Student: A glycine in one of the target's loops, with no side chain to cover its backbone, lies against a tryptophan of the starting antibody Fv. The target is an XRE family transcriptional regulator from Bacillota, or possibly one domain of it.

Target sequence: MRNNLRNVRIEKGFKDVEELAGLLGISASYYYKIEQGKRTPSINLAKNIADELDHTVDELFFNNKLDVSSRCQGQSITKEVI

Starting Fv: VH: QVQLVQSGAEVKKPGSSVKVSCKASGGTLSGSPISWVRQAPGQGLEWMGWINADDGSTNYAQKFQGRVIITADESSNTAYMELNSLKSEDTAVYYCAKRDIDDIDFSSYDFYRATDIWGQGTMVTVSS VL: DIVLTQTPLSLPVSLGDQASISCRSSQSLLFSNGKTYLHWYLQKPGQSPKLLIYKVSRRASGVPDRFSGSGSGTDFTLKISRVEAEDLGVYFCSQKDPNAIYTFGAGTKLELK

The predicted pose of the binder on its target:
């Protein structure tokens, strides 16, 4: 189980996986398997998941402690802004 | 960086079918959907559908449902769009396109930046 | 399907002008996640379209800061603060709905007076 991924999905308002899976262009079943740890996403899919959830791949897929304070500003700034 | 290279131009008769290929090089088809978009001469862009190579999921525009089949072959890193029962109004340039997310650092709270990758286009002419 | 209406269809300008292009959707593009999947493309003659702006206001890689996007709900705007020769071409808005269905506006041709 990828607990960070699941917790962030719910926090971002995707209590129903179907909406997030639809935005990613995958089935809900495939997404659940990723969240359960039964499938490893490709690096590009992991990046797309991270982008939709406004988190880094490290935050969602690795056992790092989440720092939600920088994300609470509501900034999803592209690289050209920095 | 991924590049999308499409098959060459085709001339088809009404009622026939066309299958356009879109090969990814320098990267992979997986991770995000590959869309097919067409543009009739002098006209705007029209989305046809997408496939995600990760799980084979597809979605088609209602206008093309029943006439379009989009597939992907991961072993050859190639997506295909087949359009059946061709009519003269299907004369267009057909594009494949994929959105990628660039990142700087997987270990930080940095921001991702999107970019698009489009194939060069494939002219399909439907005439008697 | 969601219909995107662009105005104007043709926008003649002089180099150095500010340009503003409108895209209006037939229904709100606000998702339950608070995001809006409204994008802008530029297509130059003989070329494939290129992404300029995604998710309303985010600039794609390599896009100069004279391009900006804004809007919410059903009304969206692309602005070019100082038009340069390389900015000429046809601008399209596009959107992704919650079922990942995409539609495009009809385009706005930015051309010299």
């Amino acid at each position: 189980m990828r607990n960070n991924l699941r917790n962030v999905r719910i926090e971002k308002g995707f209590k129903d996986v179907e909406e997030l899976a639809g935005l990613l262009g995958i089935s809900a079943s495939y997404y659940y398997k990723i969240e359960q740890g039964k499938r490893t996403p490709s690096i590009n899919l992991a990046k797309n998941i991270a982008d939709e959830l406004d988190h880094t791949v490290d935050e969602l897929f690795f056992n790092n402690k989440l720092d939600v304070s920088s994300r609470c500003q509501g900034q999803s700034i592209t690289k050209e802004v920095i | 960086q991924v590049q999308l290279v499409q098959s060459g131009a085709e001339v088809k008769k009404p009622g026939s079918s066309v299958k356009v290929s879109c090969k990814a090089s320098g990267g992979t088809l997986s991770g995000s959907p590959i869309s097919w978009v067409r543009q009739a001469p002098g006209q705007g862009l029209e989305w046809m559908g997408w496939i995600n190579a990760d799980d084979g999921s597809t979605n088609y525009a209602q206008k093309f449902q029943g006439r379009v089949i989009i597939t992907a072959d991961e072993s050859s890193n190639t997506a295909y769009m087949e359009l059946n029962s061709l009519k003269s109004e299907d004369t267009a340039v057909y594009y494949c396109a994929k959105r990628d997310i660039d990142d700087i650092d997987f270990s930080s709270y940095d921001f991702y930046r999107a970019t698009d990758i489009w194939g060069q286009g494939t002219m399909v002419t439907v005439s008697s | 399907d969601i219909v995107l209406t662009q105005t104007p269809l043709s926008l003649p300008v002089s180099l150095g002008d500010q340009a503003s292009i409108s895209c209006r959707s037939s229904q709100s593009l606000l998702f339950s996640n608070g995001k809006t999947y409204l994008h802008w493309y530029l297509q130059k003659p003989g070329q494939s379209p290129k992404l300029l702006i995604y998710k309303v206001s985010r600039r794609a890689s390599g896009v100069p800061d004279r391009f900006s996007g804004s809007g919410s709900g059903t009304d969206f705007t692309l602005k070019i603060s100082r038009v340069e020769a390389e900015d000429l071409g046809v601008y399209f808005c596009s959107q992704k709905d919650p079922n990942a269905i995409y539609t495009f506006g009809a385009g706005t041709k930015l051309e010299l007076k």

How should I read the comparisons?

Tutor: Every structure and every change in binding here is computed, not measured in a lab. H: and L: mark the antibody's heavy and light chains, each numbered sequentially, and residues without a prefix are the target's. Each design is compared with the parent sequence, the best one so far.

Student: What happens with H:I101L, H:Y109R and L:F31A?

Tutor: Predicted affinity rises, and all three mutations enter the parent sequence. H:Ile101 rests on Lys47 and Asp51, whereas leucine lies along Asn44, Lys47 and Asn48 and hydrogen-bonds to Lys47 through its backbone. H:Arg109 trades a backbone bond to Arg71 for packing on Thr56 and a salt bridge with Glu59, while L:Ala31 gives up the ring's contact with Leu23. A positive charge plausibly suits this acidic patch, but no single mutation can be credited.

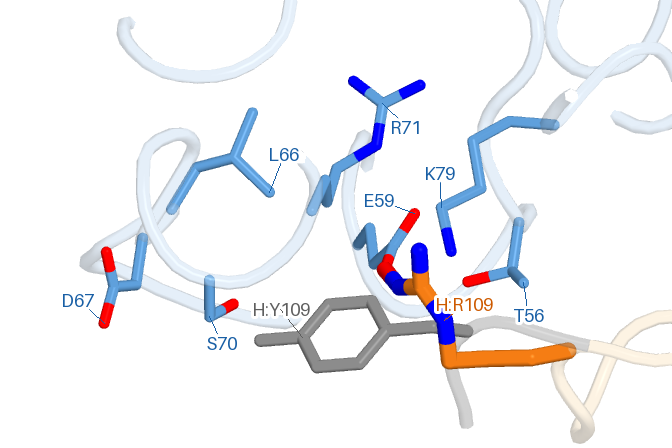
H:Y109R near target Thr56, Glu59 and Arg71, with the old side chain gray, the new one orange and target residues blue. Throughout, dashed lines are the polar contacts of just the one model drawn; the text follows the consensus of the predictions, so the two can differ.

Student: And H:S30D with H:L101Y?

Tutor: That design is predicted to bind far more weakly. In the parent sequence, H:Ser30 grazes Ser42 and Asn44, and H:Leu101 fits against the helix bearing Lys47. Tyrosine may be too bulky there, but the variant has no reliable pose to inspect.

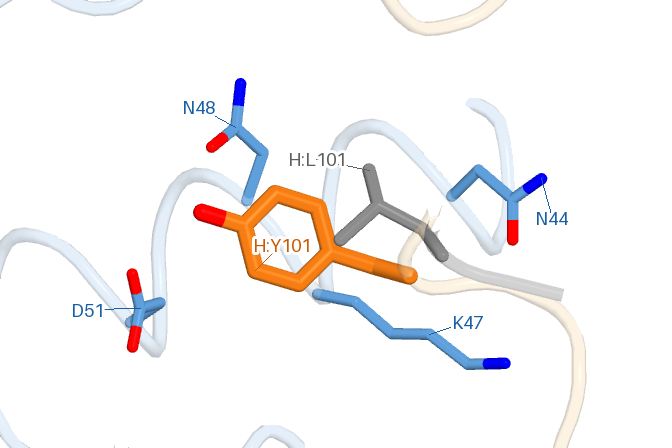
H:L101Y laid onto the parent's pose, beside target Asn44, Lys47, Asn48 and Asp51.

Student: What about H:R99L, H:S108V and L:Y54F?

Tutor: Predicted affinity falls sharply. H:Arg99 hydrogen-bonds to Asn48 and pairs with Asp51, and leucine can do neither. The other two positions make little or no contact, so I suspect the lost arginine, though this complex cannot be modelled with confidence.

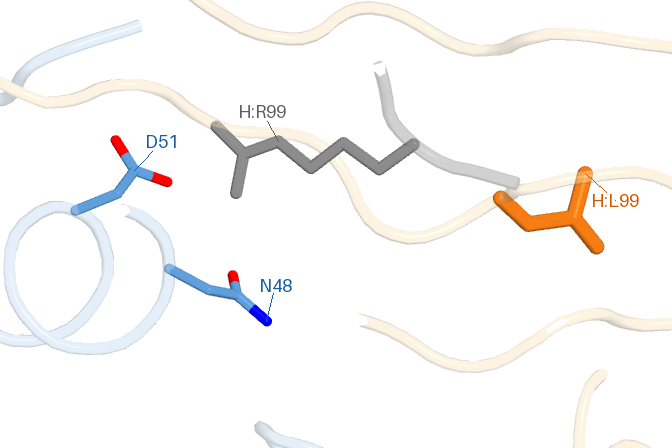
H:R99L laid onto the parent's pose, beside target Asn48 and Asp51.

Student: How do H:R99P, H:L101H and H:R109A fare?

Tutor: They are predicted to destabilize the complex greatly. All three positions let go of the target, the salt bridges to Asp51 and Glu59 vanish, and the antibody shifts. Besides the loss of two positive charges, proline may distort CDR-H3.

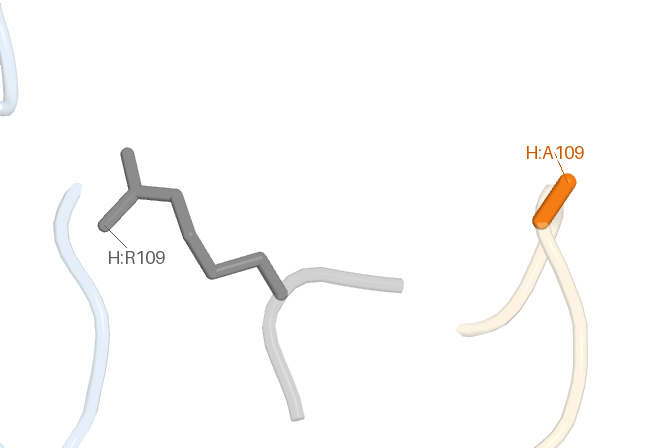
H:R109A, with the old binder laid onto the new pose and no target residue close enough to draw.

Student: What do L:L30V and L:R58N do?

Tutor: They are expected to enhance affinity, and both are carried forward. Neither position touches the target steadily, before or after. Elsewhere, H:Asp54 stops packing against Tyr30 and L:Lys35 loses a bond to the Glu52 backbone, so the contacts do not explain the gain.

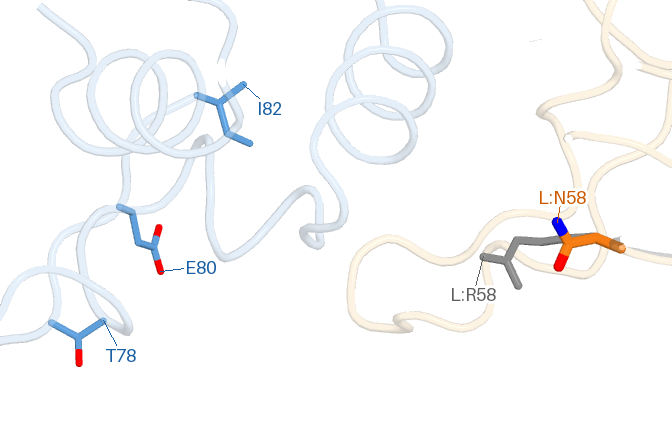
L:R58N with target Thr78, Glu80 and Ile82.

Student: Suppose the mutations are H:S30D, H:F106I and L:P98S.

Tutor: Predicted affinity decreases steeply. H:Phe106 covers the hydrophobic Ile43 and Val57 and pairs its backbone with those of Val57 and Asp58. Isoleucine keeps only Ile43, in a shifted pose. H:Asp30 makes no lasting contact, and L:Ser98 still meets Glu19. The ring may help seat CDR-H3, although its effect is not isolated.

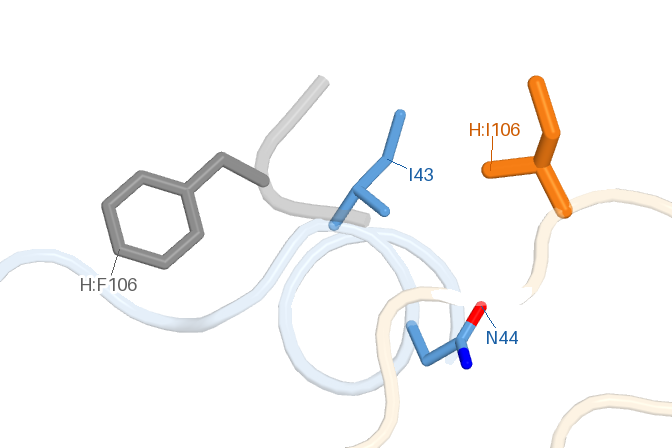
H:F106I near target Ile43 and Asn44, with the old binder laid onto the new pose.

Student: And if H:F106I comes with H:G31A?

Tutor: This design, too, is predicted to bind much more weakly. Isoleucine reaches Ile43, Lys47 and Val57, but the backbone pairing is again missing. H:Ala31 leans on Asn44 and lacks the glycine's backbone bond to Asn48. Hydrophobic contact alone seems a poor replacement for those bonds.

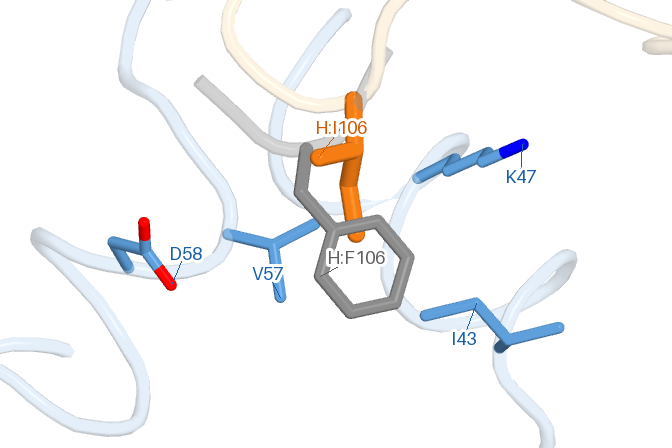
H:F106I among target Ile43, Lys47, Val57 and Asp58.

Student: What is the result of H:D55Y with L:P98F?

Tutor: The pair is expected to reduce affinity greatly. H:Asp55 sits against Ile26 and Tyr30 and hydrogen-bonds to the Ser27 backbone. Tyrosine still reaches Ser27 and Tyr30 but loses Ile26 and that backbone bond, which probably needs a short acceptor. L:Phe98 touches Glu19, as proline does.

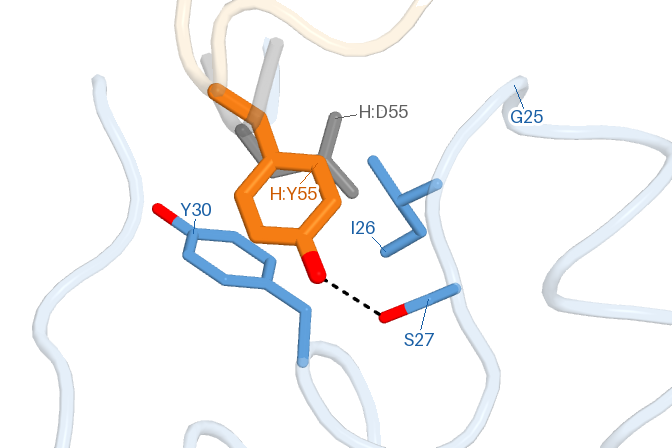
H:D55Y beside target Gly25, Ile26, Ser27 and Tyr30.

Student: And H:P33M with H:D55L?

Tutor: Predicted affinity falls a long way. Leucine, close to aspartate in size, keeps the packing on Ile26 and Tyr30, but its side chain cannot hydrogen-bond to Ser27. H:Met33, like proline, only brushes Leu24 and Gly25. This suggests that the target loop needs polarity as well as fit.

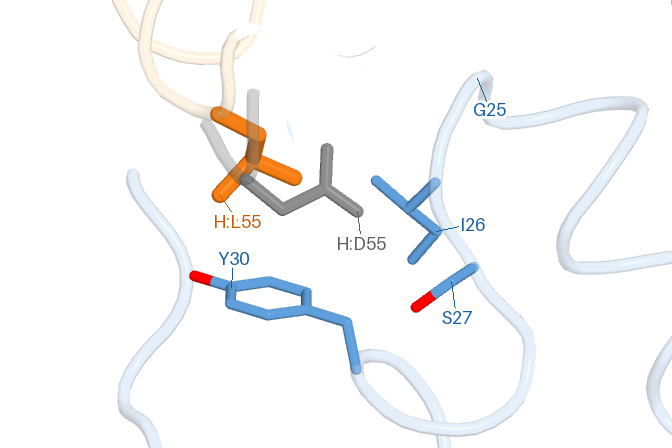
H:D55L beside target Gly25, Ile26, Ser27 and Tyr30.

Student: How about H:P33F, H:L101R and L:Y37W?

Tutor: Together they are predicted to destabilize the complex severely. In the parent sequence, H:Leu101 lies on Asn44 and Asn48, and L:Tyr37 touches Leu23 and hydrogen-bonds to Glu52. All three replacements are larger, so crowding is possible, but without a trustworthy pose that is a guess.

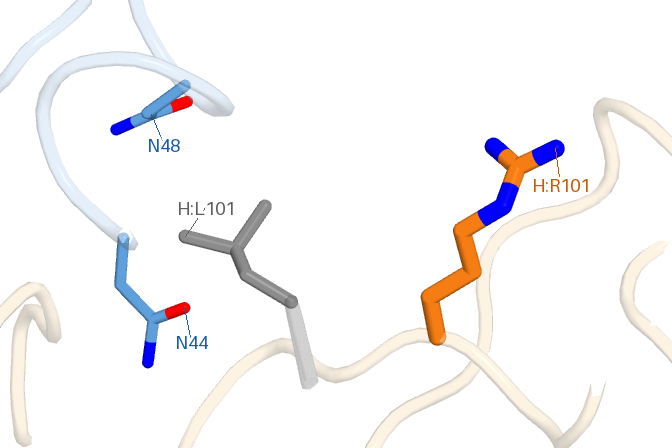
H:L101R laid onto the parent's pose, beside target Asn44 and Asn48.

Student: What comes of H:D102R and H:A114Q?

Tutor: Predicted affinity increases, making this the parent sequence. H:Arg102 loses the aspartate's hydrogen bond to Asn44 but keeps the backbone bond to Lys47, and H:Gln114 just reaches Asp51. Nearby, H:Ile104 gains contact with Asp51 and H:Phe106 a backbone bond to Thr56, while H:Phe111 leaves Ala50 and Asp51. The benefit may come from the loop settling differently.

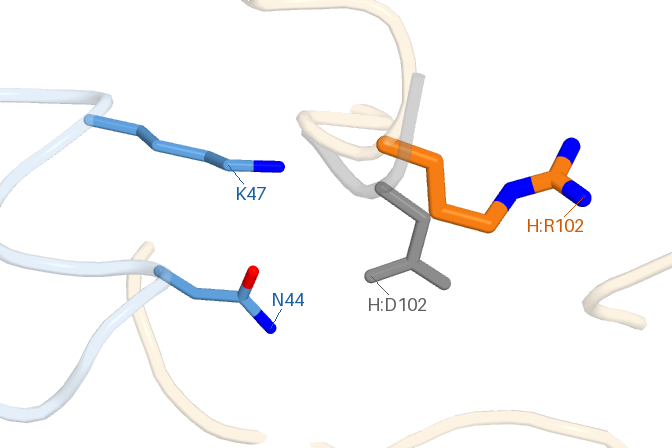
H:D102R near target Asn44 and Lys47.

Student: What about H:G31R with H:R99V?

Tutor: The antibody is predicted to bind far more weakly. Both positions lose their bonds to Asn48, and the H:Arg99 salt bridge to Asp51 goes. In the altered pose, H:Val99 lies on Gly25, and H:Arg31 meets Ser27 and Tyr30 close to Arg39, which may repel it. An arginine added elsewhere apparently cannot replace H:Arg99.

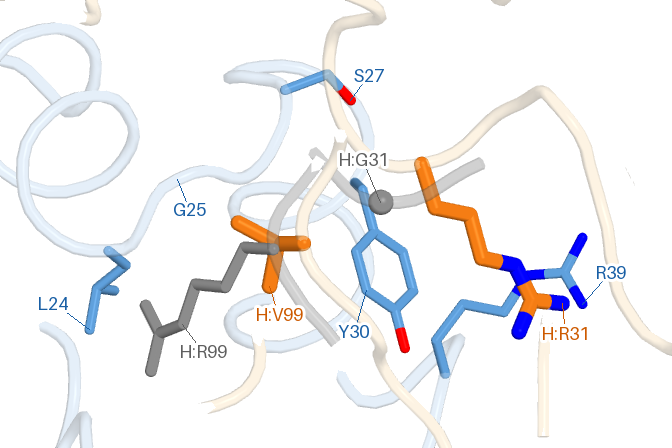
H:G31R and H:R99V near target Gly25, Ser27, Tyr30 and Arg39, with the old binder laid onto the new pose.

Student: And H:D55N with H:R109Q?

Tutor: Predicted affinity decreases markedly. In the current parent sequence, H:Arg109 forms salt bridges with Asp51 and Asp54 and lies along His55 and Thr56, while glutamine holds none of them. H:Asn55 keeps Tyr30 but loses Ile26 and both bonds to Ser27. Each mutation swaps a charge for a neutral amide, so charge probably matters at one or both sites.

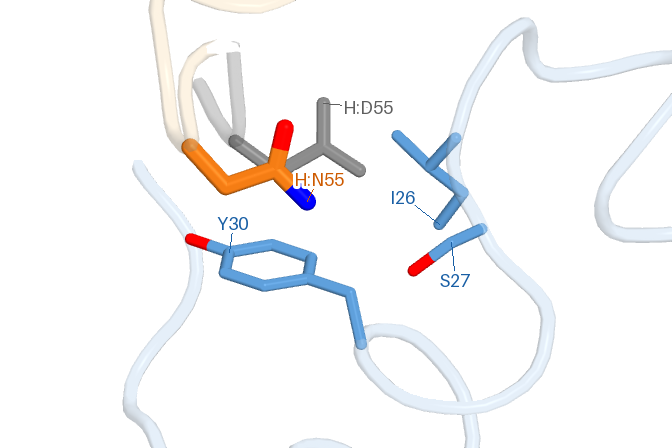
H:D55N beside target Ile26, Ser27 and Tyr30.

Student: Where do H:T28V, L:N33R and L:A100E lead?

Tutor: They are expected to reduce affinity substantially. L:Arg33 keeps Phe14 and adds a bond to the Gly13 backbone and a salt bridge with Glu19, while the other two positions keep their contacts. However, the pose moves, and H:Arg102 and H:Ile104 lose their backbone bonds to Lys47. Gains at the edge seem not to repay losses at the centre.

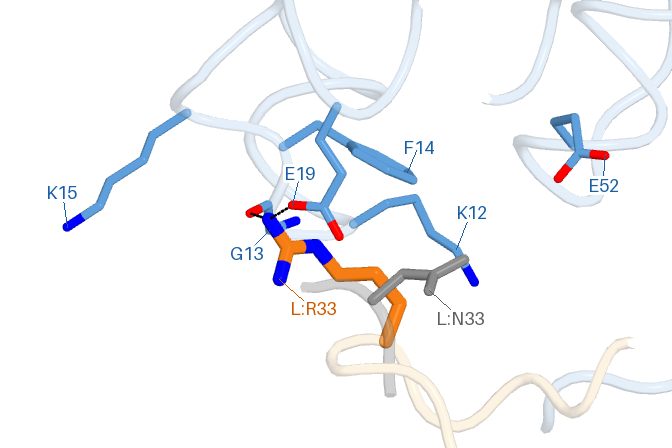
L:N33R near target Gly13, Phe14 and Glu19.

Student: What of H:N52F, H:S108K and L:A100Y?

Tutor: Predicted affinity falls heavily. H:Asn52 nestles against Gly25 and Ile26 and bonds to the Gly25 backbone, whereas phenylalanine cannot make that bond and ends up on Ser27. L:Tyr100 extends from Gly22 to Ile26, H:Lys108 has no steady partner, and the antibody is displaced. Two new rings may be too much for this loop.

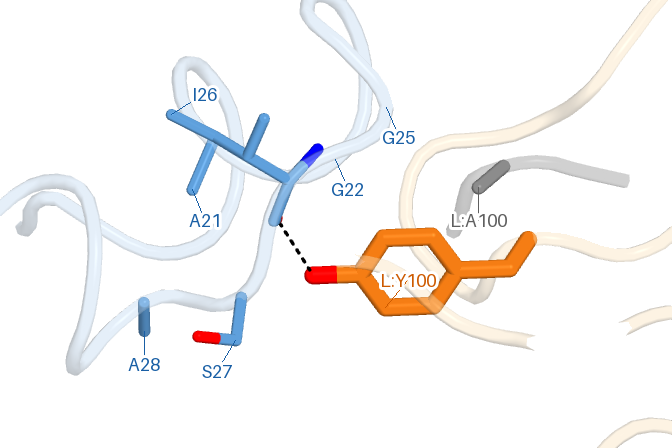
L:A100Y near target Gly22, Gly25, Ile26 and Ser27.

Student: How does H:W50Y with H:R102T compare?

Tutor: It is predicted to bind more tightly and becomes the parent sequence. Tyrosine covers Gly25 as tryptophan does, and threonine keeps the backbone bond to Lys47. The additions lie elsewhere: H:Asn52 bonds to the Leu24 backbone, the H:Leu101 backbone bonds to Lys47, and L:Lys55 pairs with Glu52. Smaller side chains may let these neighbours settle closer.

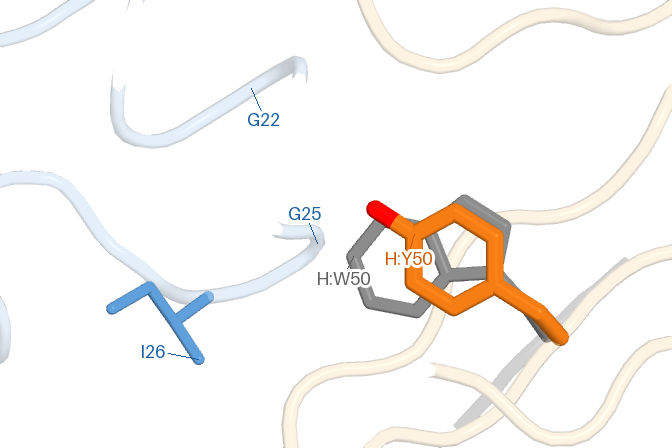
H:W50Y beside target Gly22, Gly25 and Ile26.

Student: And H:L101Y with H:F106W?

Tutor: They are predicted to destabilize the complex considerably. Tryptophan keeps Ile43 and the backbone pairing but trades packing on Lys47 and Val57 for Val81. H:Tyr101 leaves Asn44 and bonds to Asp51, while H:Arg99 loses both Asn48 and Asp51. The tyrosine may be crowding that arginine out.

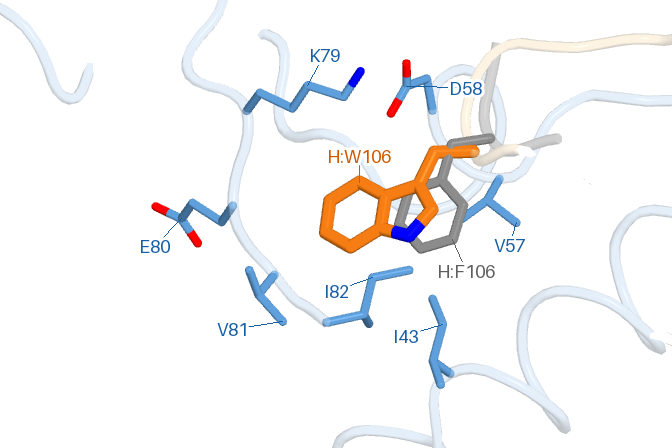
H:F106W near target Ile43, Val57, Asp58 and Val81.

Student: What happens with H:S32G and H:Y112I?

Tutor: Predicted affinity decreases greatly. Before and after, these positions only skim the target, near Asn48 and Asp51, so their own contacts do not explain it. H:Arg109 loses both salt bridges and H:Thr102 its bond to Lys47, hinting that one or both original residues support the shape of CDR-H3.

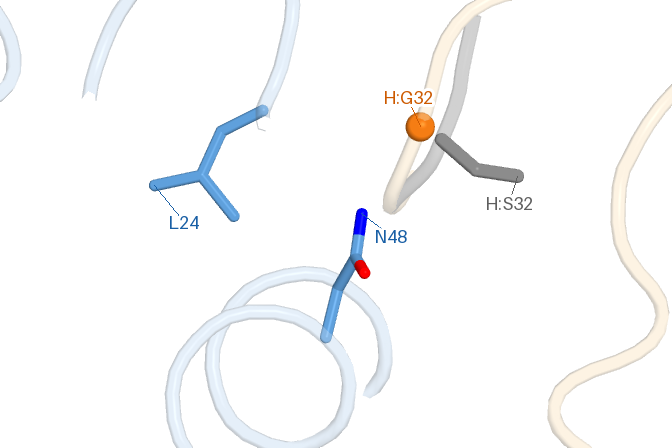
H:S32G near target Leu24 and Asn48.

Student: Which design is best overall?

Tutor: The one carrying H:W50Y, H:I101L, H:D102T, H:Y109R, H:A114Q, L:L30V, L:F31A and L:R58N. It is predicted to bind far more tightly than the starting Fv, and its interface is modelled with confidence.

Final Fv: VH: QVQLVQSGAEVKKPGSSVKVSCKASGGTLSGSPISWVRQAPGQGLEWMGYINADDGSTNYAQKFQGRVIITADESSNTAYMELNSLKSEDTAVYYCAKRDLTDIDFSSRDFYRQTDIWGQGTMVTVSS VL: DIVLTQTPLSLPVSLGDQASISCRSSQSLVASNGKTYLHWYLQKPGQSPKLLIYKVSNRASGVPDRFSGSGSGTDFTLKISRVEAEDLGVYFCSQKDPNAIYTFGAGTKLELK

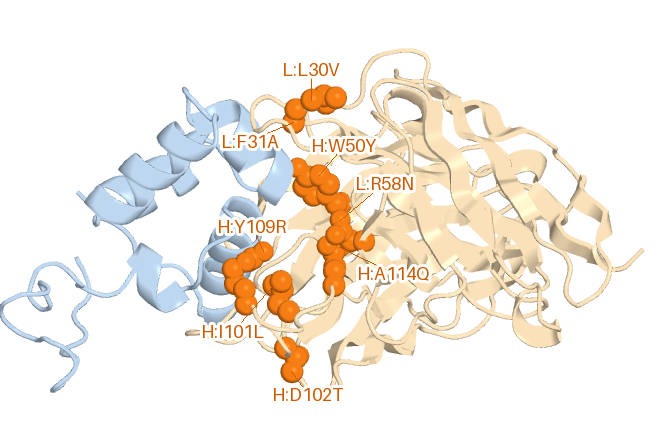
The whole final complex, with the target pale blue, the binder pale orange and side chains that differ from the start as orange spheres.

Student: So what does this target want from a binder?

Tutor: The mutations come in groups, so each preference is an inference. In CDR-H3, the predictions favor arginines at H:99 and H:109 facing the acidic Asp51 and Asp54, leucine at H:101 along Asn44 and Asn48, and phenylalanine at H:106 over Ile43 and Val57. H:102 holds Lys47 through its backbone and accepts varied side chains.

Around Gly25 and Ser27, they favor an aromatic ring at H:50 and the short hydrogen-bonding side chains of H:Asn52 and H:Asp55. Glycine suits H:31, beside Asn48. The light chain completes the site, with L:Tyr37 and L:Lys96 on Leu23, and L:Lys35 and L:Lys55 pairing with Asp54 and Glu52.

The predictions disfavor removing the charges at H:55, H:99 or H:109, putting rings at H:52 or H:101, and resizing H:Phe106. They also argue for care with lightly touching residues such as H:Ser32 and H:Tyr112, and against new edge contacts that cost the backbone bonds to Lys47.